Biochemist: The target is a bacterial transcriptional regulator of the TetR family: MARRRFATEGFTETTIRSIATDAAVDPSQVMQFFGSKEALFAAVMSIPPTVIALFDTAFEGPDEHLGERVVRAYLQAWEGSPEESEPLMAMLRGAIVNNNASTQLADFIQSRLVGGSKDRIGDDSESALRAGLASAMLVGLVTSRRIIGVPLLAEADSETLIRLVGPAIQKVLVPGTANRAS

The starting binder is a nanobody: QVQLVESGGGLVQAGGSLRLSCAASGNIRSIKAAGWYRQTPGSQRELVATIKLKRKDAAGNTNYVDSVKGRFTISGDNAKNTVYLQMSSLKPEDTAVYYCNLLVRLGSTDYPRLYWGQGTQVTVSS

This is the structural model for those sequences.
């Protein structure tokens, strides 16, 4: 019904008015139904389960080229088809101006990347930090390419980015051995 | 190159059944997850059902949108590189283009990729 339609659309602060307009109601009626902006945002945000599986699956397999797999998964999820990328981008854009969107994005990143890497890298606090740093680097890449639109970065093809960024992410995610000098 | 071949759509009377198939061709090692989506003109693509397929099979994780629970069943067969959507008790509001979405691990590489099918029309007459 109307709630189900709202749950399938992307959402920013301006979409409250858009949802109300589409339903031929004023914005206060939308807020009365959901009780808060947080409840409305949570009700309309939906990350496809196959995108969640993409991140989890990227951590499966050998530690060799883990960084490359993670960068590939990240670019596909955040910059791929609208069905995959729109919920993630809506959360990222919303996080700048909205604490609840920031919290939801932080929770998503924390649970997917940290949870997946814990089984492969270790269970200590440094392993969680490594996953968080990798996520921060990749969010920065997507932000520069898709939100800010720095021309050189936005126009670079994904295979070039994977080749250049993958080793850096690899080094962050996978601690080296004692014999890891350059 | 991986291609998805969807089949099983068509015209059916209300109350009828259809079985959609989504077969991955090419050099793939396994299907890791899949989903079926549907779209009517002028609307956003809607999730219908998802399934996770693991080698050791953690509890057959399926999920369905409320409007199809009890009527639709998603399943997968890694031996055939195919995912299915069994649709029964079809209603006119199930009329849509149905798309499969497969997460596969390629045979020539160690990374997963998502692929979309081209869509198959399902029309349910009243």
């Amino acid at each position: 019904m109307a709630r189900r339609r709202f749950a399938t659309e992307g959402f920013t602060e301006t979409t409250i008015r858009s949802i109300a307009t589409d339903a031929a109601v004023d914005p206060s009626q939308v807020m009365q139904f959901f009780g808060s902006k947080e409840a409305l945002f949570a009700a309309v945000m939906s990350i496809p389960p196959t995108v969640i599986a993409l991140f989890d699956t990227a951590f499966e397999g050998p530690d060799e080229h883990l960084g490359e797999r993670v960068v590939r998964a990240y670019l596909q999820a955040w910059e791929g088809s609208p069905e995959e990328s729109e919920p993630l981008m809506a959360m990222l854009r919303g996080a700048i101006v909205n604490n609840n969107a920031s919290t939801q994005l932080a929770d998503f990143i924390q649970s997917r990347l940290v949870g997946g890497s814990k089984d492969r890298i270790g269970d200590d606090s440094e392993s969680a930090l490594r996953a968080g740093l990798a996520s921060a680097m990749l969010v920065g890449l997507v932000t520069s390419r898709r939100i800010i639109g720095v021309p050189l970065l936005a126009e670079a093809d994904s295979e070039t980015l994977i080749r250049l960024v993958g080793p850096a992410i690899q080094k962050v995610l996978v601690p080296g051995t004692a014999n890891r000098a350059s | 190159q991986v291609q998805l071949v969807e089949s099983g759509g068509g015209l059916v009377q209300a109350g009828g059944s259809l079985r959609l198939s989504c077969a991955a061709s090419g050099n793939i090692r396994s299907i890791k997850a899949a989903g079926w989506y549907r779209q009517t003109p002028g609307s956003q693509r809607e999730l219908v059902a998802t399934i996770k397929l693991k080698r050791k099979d953690a509890a057959g994780n399926t999920n369905y949108v409320d409007s199809v629970k009890g009527r639709f069943t998603i399943s997968g067969d890694n031996a055939k590189n195919t995912v299915y959507l069994q649709m029964s008790s079809l209603k006119p509001e199930d009329t849509a283009v149905y798309y499969c979405n497969l997460l596969v691990r390629l045979g020539s590489t160690d990374y997963p990729r998502l692929y979309w099918g081209q869509g198959t029309q399902v029309t349910v007459s009243s």

How does it sit?

Structural biologist: Every structure and outcome here is computed, not measured. Numbering runs sequentially along each chain, without an antibody scheme. The nanobody lies against a mostly helical surface. In its CDR3 loop, L103 and P112 cover a patch around target L54, while Y111 rests against target R69 and R72. Its framework residues R45 and W116 meet target E83.

Biochemist: What does L to P at position 114 do?

Structural biologist: It ranks far lower than the start, which remains the baseline. L114, in CDR3, touches target T50, Q76 and E84, and its backbone hydrogen-bonds to Q76. The mutant has no reliable placement. Proline lacks an amide hydrogen and restricts the backbone, which may disrupt that arrangement.

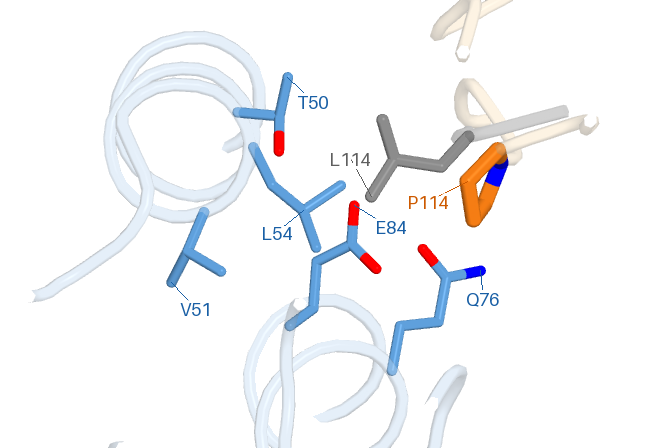
L to P at position 114, with the old side chain gray, the new one orange, and target residues including T50, Q76 and E84 blue. Here and below, any dashes link polar atoms that lie close in one sampled model; the description keeps to bonds found in a majority of the models.

Biochemist: And Y to F at position 111?

Structural biologist: That is inferior by the score. The tyrosine lies against target R69 and R72, whereas phenylalanine leaves the docking uncertain. Only a hydroxyl is removed, and the baseline contacts don't explain why it matters.

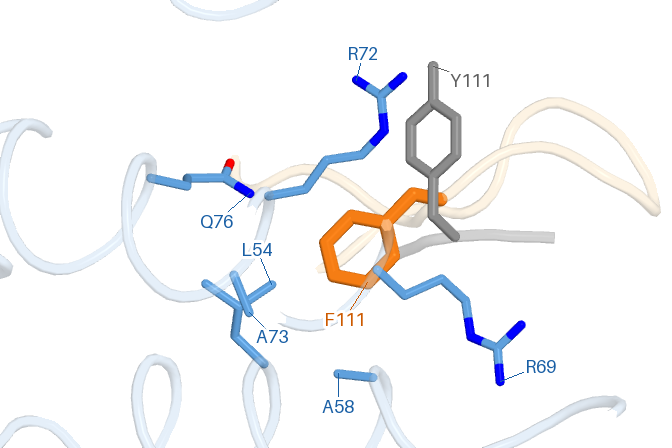
Y to F at position 111, with target R69 and R72.

Biochemist: How about N to K at position 101?

Structural biologist: It is predicted to be very damaging. N101, in CDR3, hydrogen-bonds to target T50, and with lysine no dependable complex emerges. The longer, charged side chain may be hard to accommodate there.

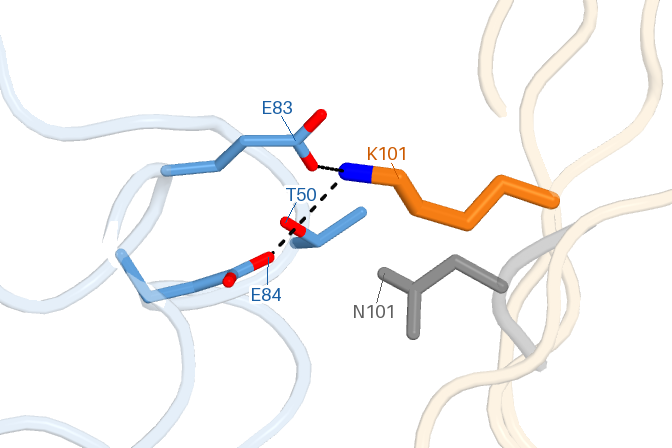
N to K at position 101, with target T50, E83 and E84.

Biochemist: What about R to F at position 113?

Structural biologist: This ranks higher and becomes the baseline. The CDR3 arginine only grazes target Q76, while phenylalanine lies against target R72. An uncharged ring plausibly suits that positive neighbor better. Binder Y111 also gains packing and a hydrogen bond with target E68, though binder L114 stops packing against Q76.

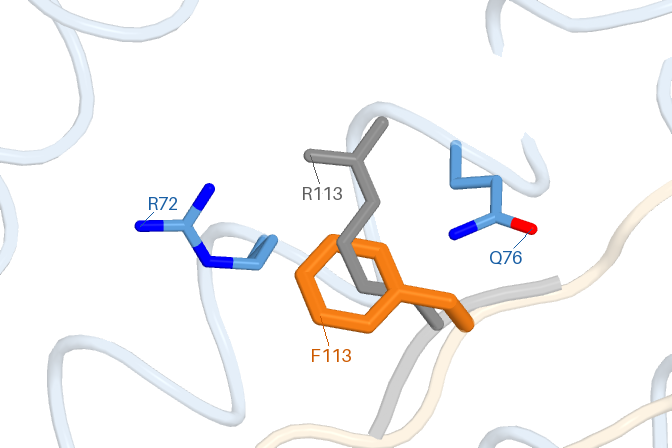
R to F at position 113, with target R72 and Q76.

Biochemist: How does P to V at position 112 fare?

Structural biologist: It ranks lower. Proline fits against target L54, T57, A58 and R69, but valine keeps only T57. The ring probably both fills this spot and shapes the loop.

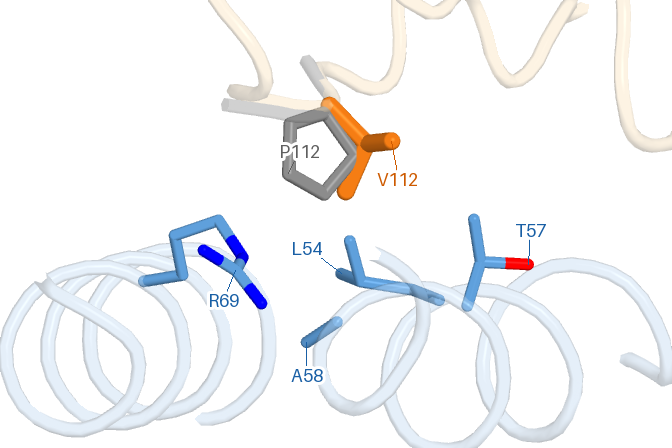
P to V at position 112, with target L54, T57, A58 and R69.

Biochemist: And Y to V at position 111?

Structural biologist: It is predicted to be tolerated, ranking about level, so the baseline keeps tyrosine. Valine loses target E68 but still touches R69 and R72. New hydrogen bonds may compensate: binder Q44 to target E86, binder R105 to the target E60 backbone, and the binder P112 backbone to target Q76.

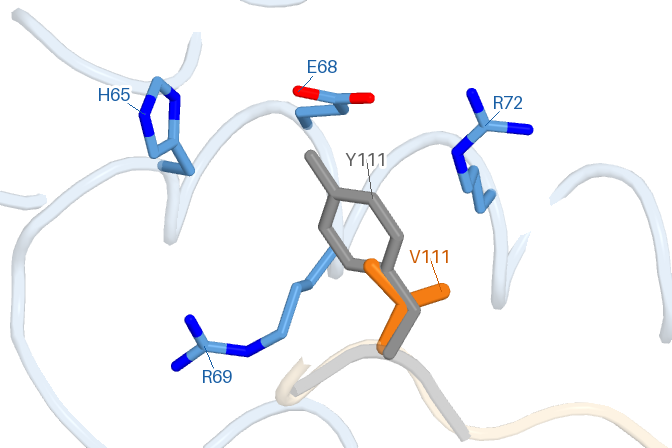
Y to V at position 111, with target E68, R69 and R72.

Biochemist: What does N to K at position 101 do on this baseline?

Structural biologist: Again it ranks far lower. Asparagine's hydrogen bond to target T50 gives way to an uncertain complex, so having F113 in the binder does not rescue lysine.

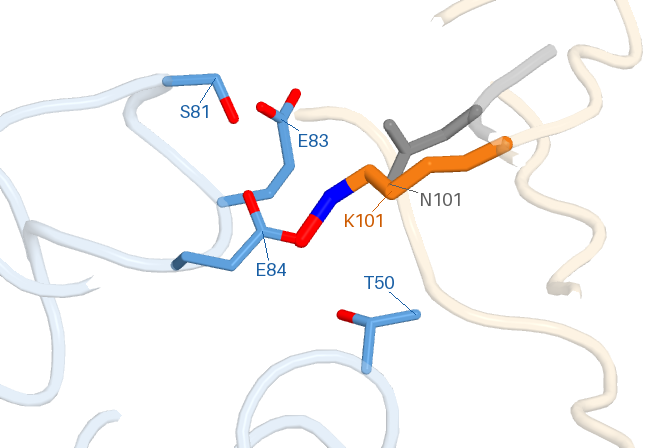
N to K at position 101, with target T50, S81, E83 and E84.

Biochemist: What comes of L to I at position 103?

Structural biologist: It is superior by the score and is carried forward. Isoleucine keeps leucine's contacts with target A53 and L54 and adds T57, perhaps because branching nearer the backbone fits this helical surface. Binder Y37 now touches target T50, and hydrogen bonds link binder R105 to the target E60 backbone and the binder P112 backbone to target Q76. The binder gives up R105's salt bridge to E60, along with hydrogen bonds from N101 to target T50 and from W116 to target S81.

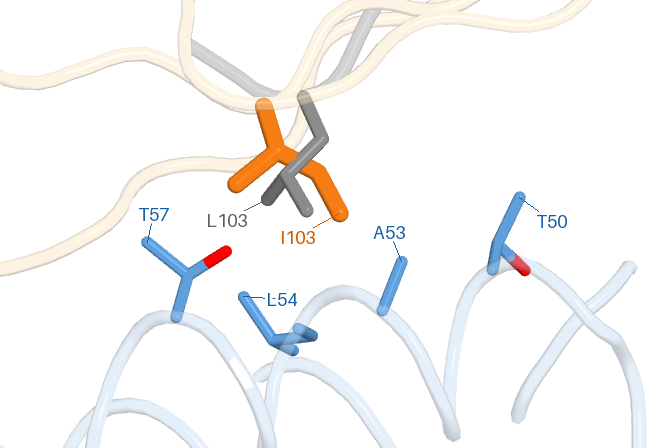
L to I at position 103, with target A53, L54 and T57.

Biochemist: And I to V at position 103?

Structural biologist: The ranking is about unchanged, and isoleucine stays. Valine holds target A53 and L54 and trades T57 for T50. Binder Y37 switches from packing to hydrogen bonding with T50, binder N101 regains its bond there, and binder P112 loses its bond to target Q76. Valine shares isoleucine's early branch, which may be what counts.

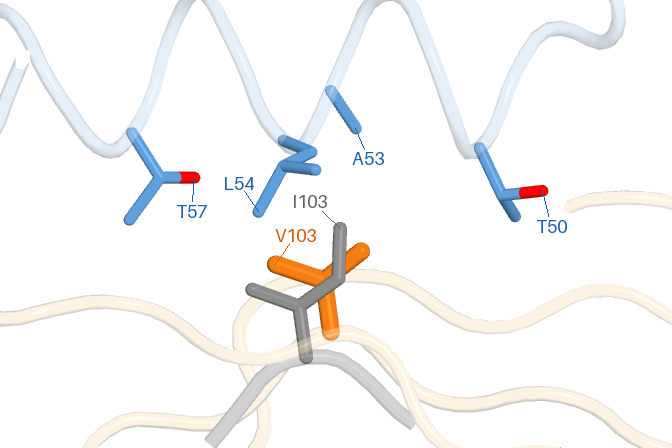
I to V at position 103, with target T50, A53, L54 and T57.

Biochemist: What about the reversal, F to R at position 113?

Structural biologist: That is inferior by the score. Packing against target R72 is replaced by a faint contact with Q76, and binder Y111 loses its hydrogen bond to target E68. This supports the idea that the ring is useful here.

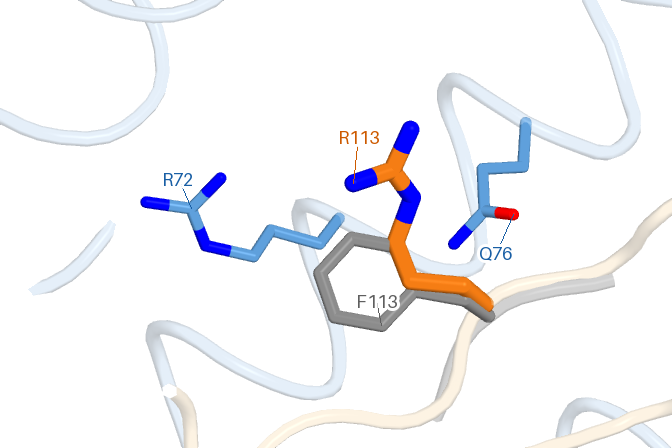
F to R at position 113, with target R72 and Q76.

Biochemist: How does K to N at position 52 do?

Structural biologist: The mutation is predicted to be severely damaging. In the baseline, this CDR2 lysine forms a salt bridge with target D56. Asparagine yields no trustworthy pose, possibly because a short, neutral side chain cannot replace that pairing.

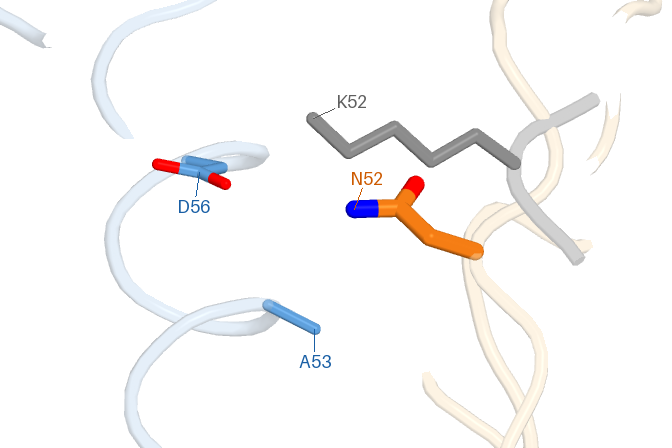
K to N at position 52, with target A53 and D56.

Biochemist: And P to F at position 112?

Structural biologist: It ranks far lower. Proline sits against target L54, T57 and A58, with a backbone hydrogen bond to Q76. The mutant cannot be placed with confidence. As with valine, losing proline's compact, constrained shape may be the cost.

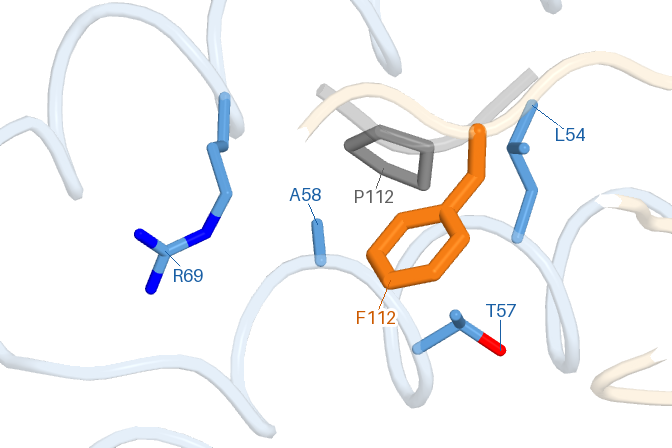
P to F at position 112, with target L54, T57, A58 and R69.

Biochemist: What happens with I to M at position 103?

Structural biologist: By the score, it is greatly inferior. Isoleucine covers target A53, L54 and T57, while methionine's contacts are uncertain. Being hydrophobic seems insufficient when the side chain is long and flexible.

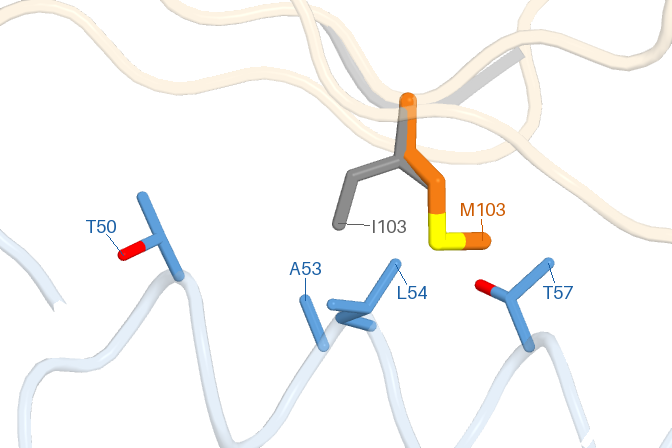
I to M at position 103, laid onto the earlier design's pose, with target A53, L54 and T57.

Biochemist: How about L to Q at position 114?

Structural biologist: This round ranks much lower. Leucine touches target T50 and E84 and bonds through its backbone to Q76; glutamine gives no convincing complex. Since glutamine could still offer that backbone bond, leucine's nonpolar side chain probably matters too.

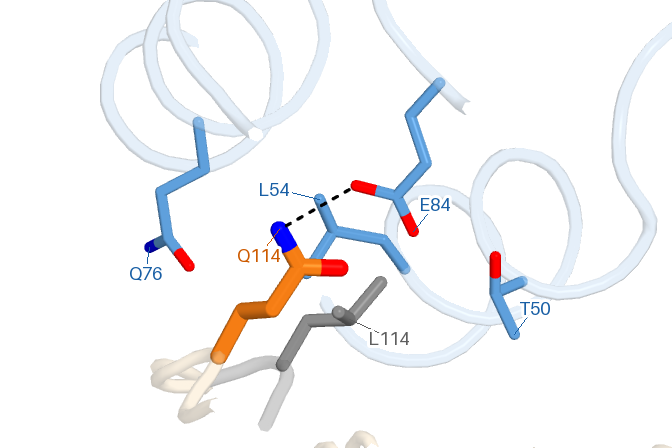
L to Q at position 114, with target T50, Q76 and E84.

Biochemist: And R to H at position 105?

Structural biologist: It is predicted to be tolerated, with no clear change, so the baseline stands. The CDR3 arginine hydrogen-bonds to the backbone of target T57 and E60 but sits near the positive target R69. Histidine merely brushes T57. Lost bonds and relieved repulsion may cancel.

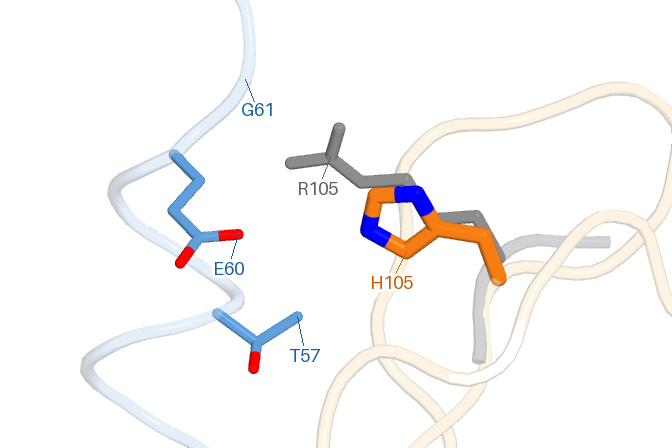
R to H at position 105, with target T57, E60 and G61.

Biochemist: What does Y to L at position 111 give?

Structural biologist: A design that ranks far lower. Tyrosine hydrogen-bonds to target E68 and lies along E68, R69 and R72, but leucine leaves the binding mode unresolved. The contacts don't explain why valine is tolerated on an earlier baseline and leucine fares so poorly here.

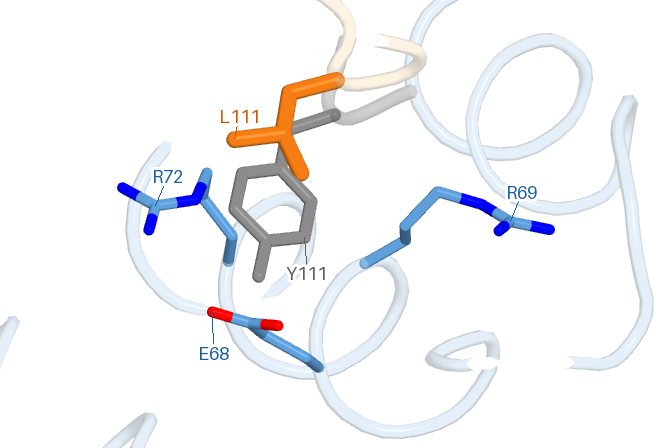
Y to L at position 111, with target E68, R69 and R72.

Biochemist: And I to Q at position 103?

Structural biologist: That is predicted to be highly damaging. No reliable pose replaces isoleucine's fit against target A53, L54 and T57. A flexible, polar side chain probably suits this largely nonpolar patch badly.

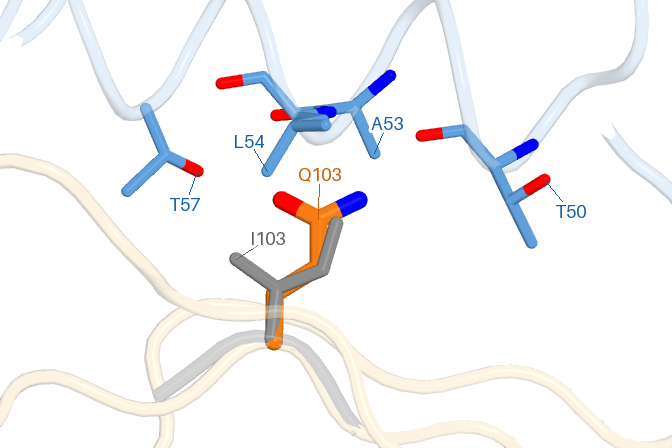
I to Q at position 103, with target A53, L54 and T57.

Biochemist: How does Y to D at position 111 fare?

Structural biologist: It ranks higher and becomes the baseline. Aspartate gives up target E68, keeps touching R69 and R72, and adds a salt bridge to R72. Binder D110 gains packing against R69, while binder R105 loses its bond to the target E60 backbone. A negative charge beside these arginines is the likely benefit.

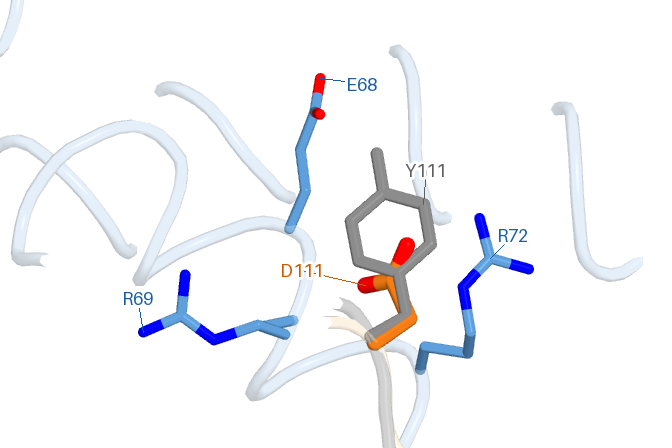
Y to D at position 111, with target E68, R69 and R72.

Biochemist: Which design is best overall?

Structural biologist: The one carrying L to I at position 103, Y to D at position 111 and R to F at position 113: QVQLVESGGGLVQAGGSLRLSCAASGNIRSIKAAGWYRQTPGSQRELVATIKLKRKDAAGNTNYVDSVKGRFTISGDNAKNTVYLQMSSLKPEDTAVYYCNLIVRLGSTDDPFLYWGQGTQVTVSS

It ranks far higher than the start, and its interface is predicted with confidence.

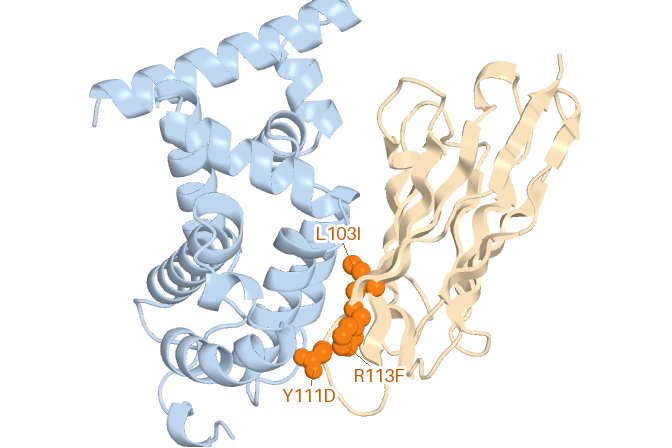
The whole final complex, with the target pale blue, the binder pale orange, and side chains that differ from the start as orange spheres.

Biochemist: So what does this target want from a binder?

Structural biologist: The predictions favor a compact CDR3 surface over target A53, L54 and T57, with isoleucine or valine at binder position 103 and proline at 112. Toward target R69 and R72, they favor aspartate at binder position 111 and phenylalanine at 113. They also favor keeping binder L114 against target T50 and E84, and binder K52 near an acidic target residue, E60 in the final design. Framework R45 and W116 cover the region around target E83, though neither is varied, and binder position 105 accepts histidine.

On the binder, the predictions argue against lysine at 101, methionine or glutamine at 103, phenylalanine or leucine at 111, and arginine at 113. They likewise disfavor shedding the charge at 52, replacing the proline at 112, or putting proline or glutamine at 114.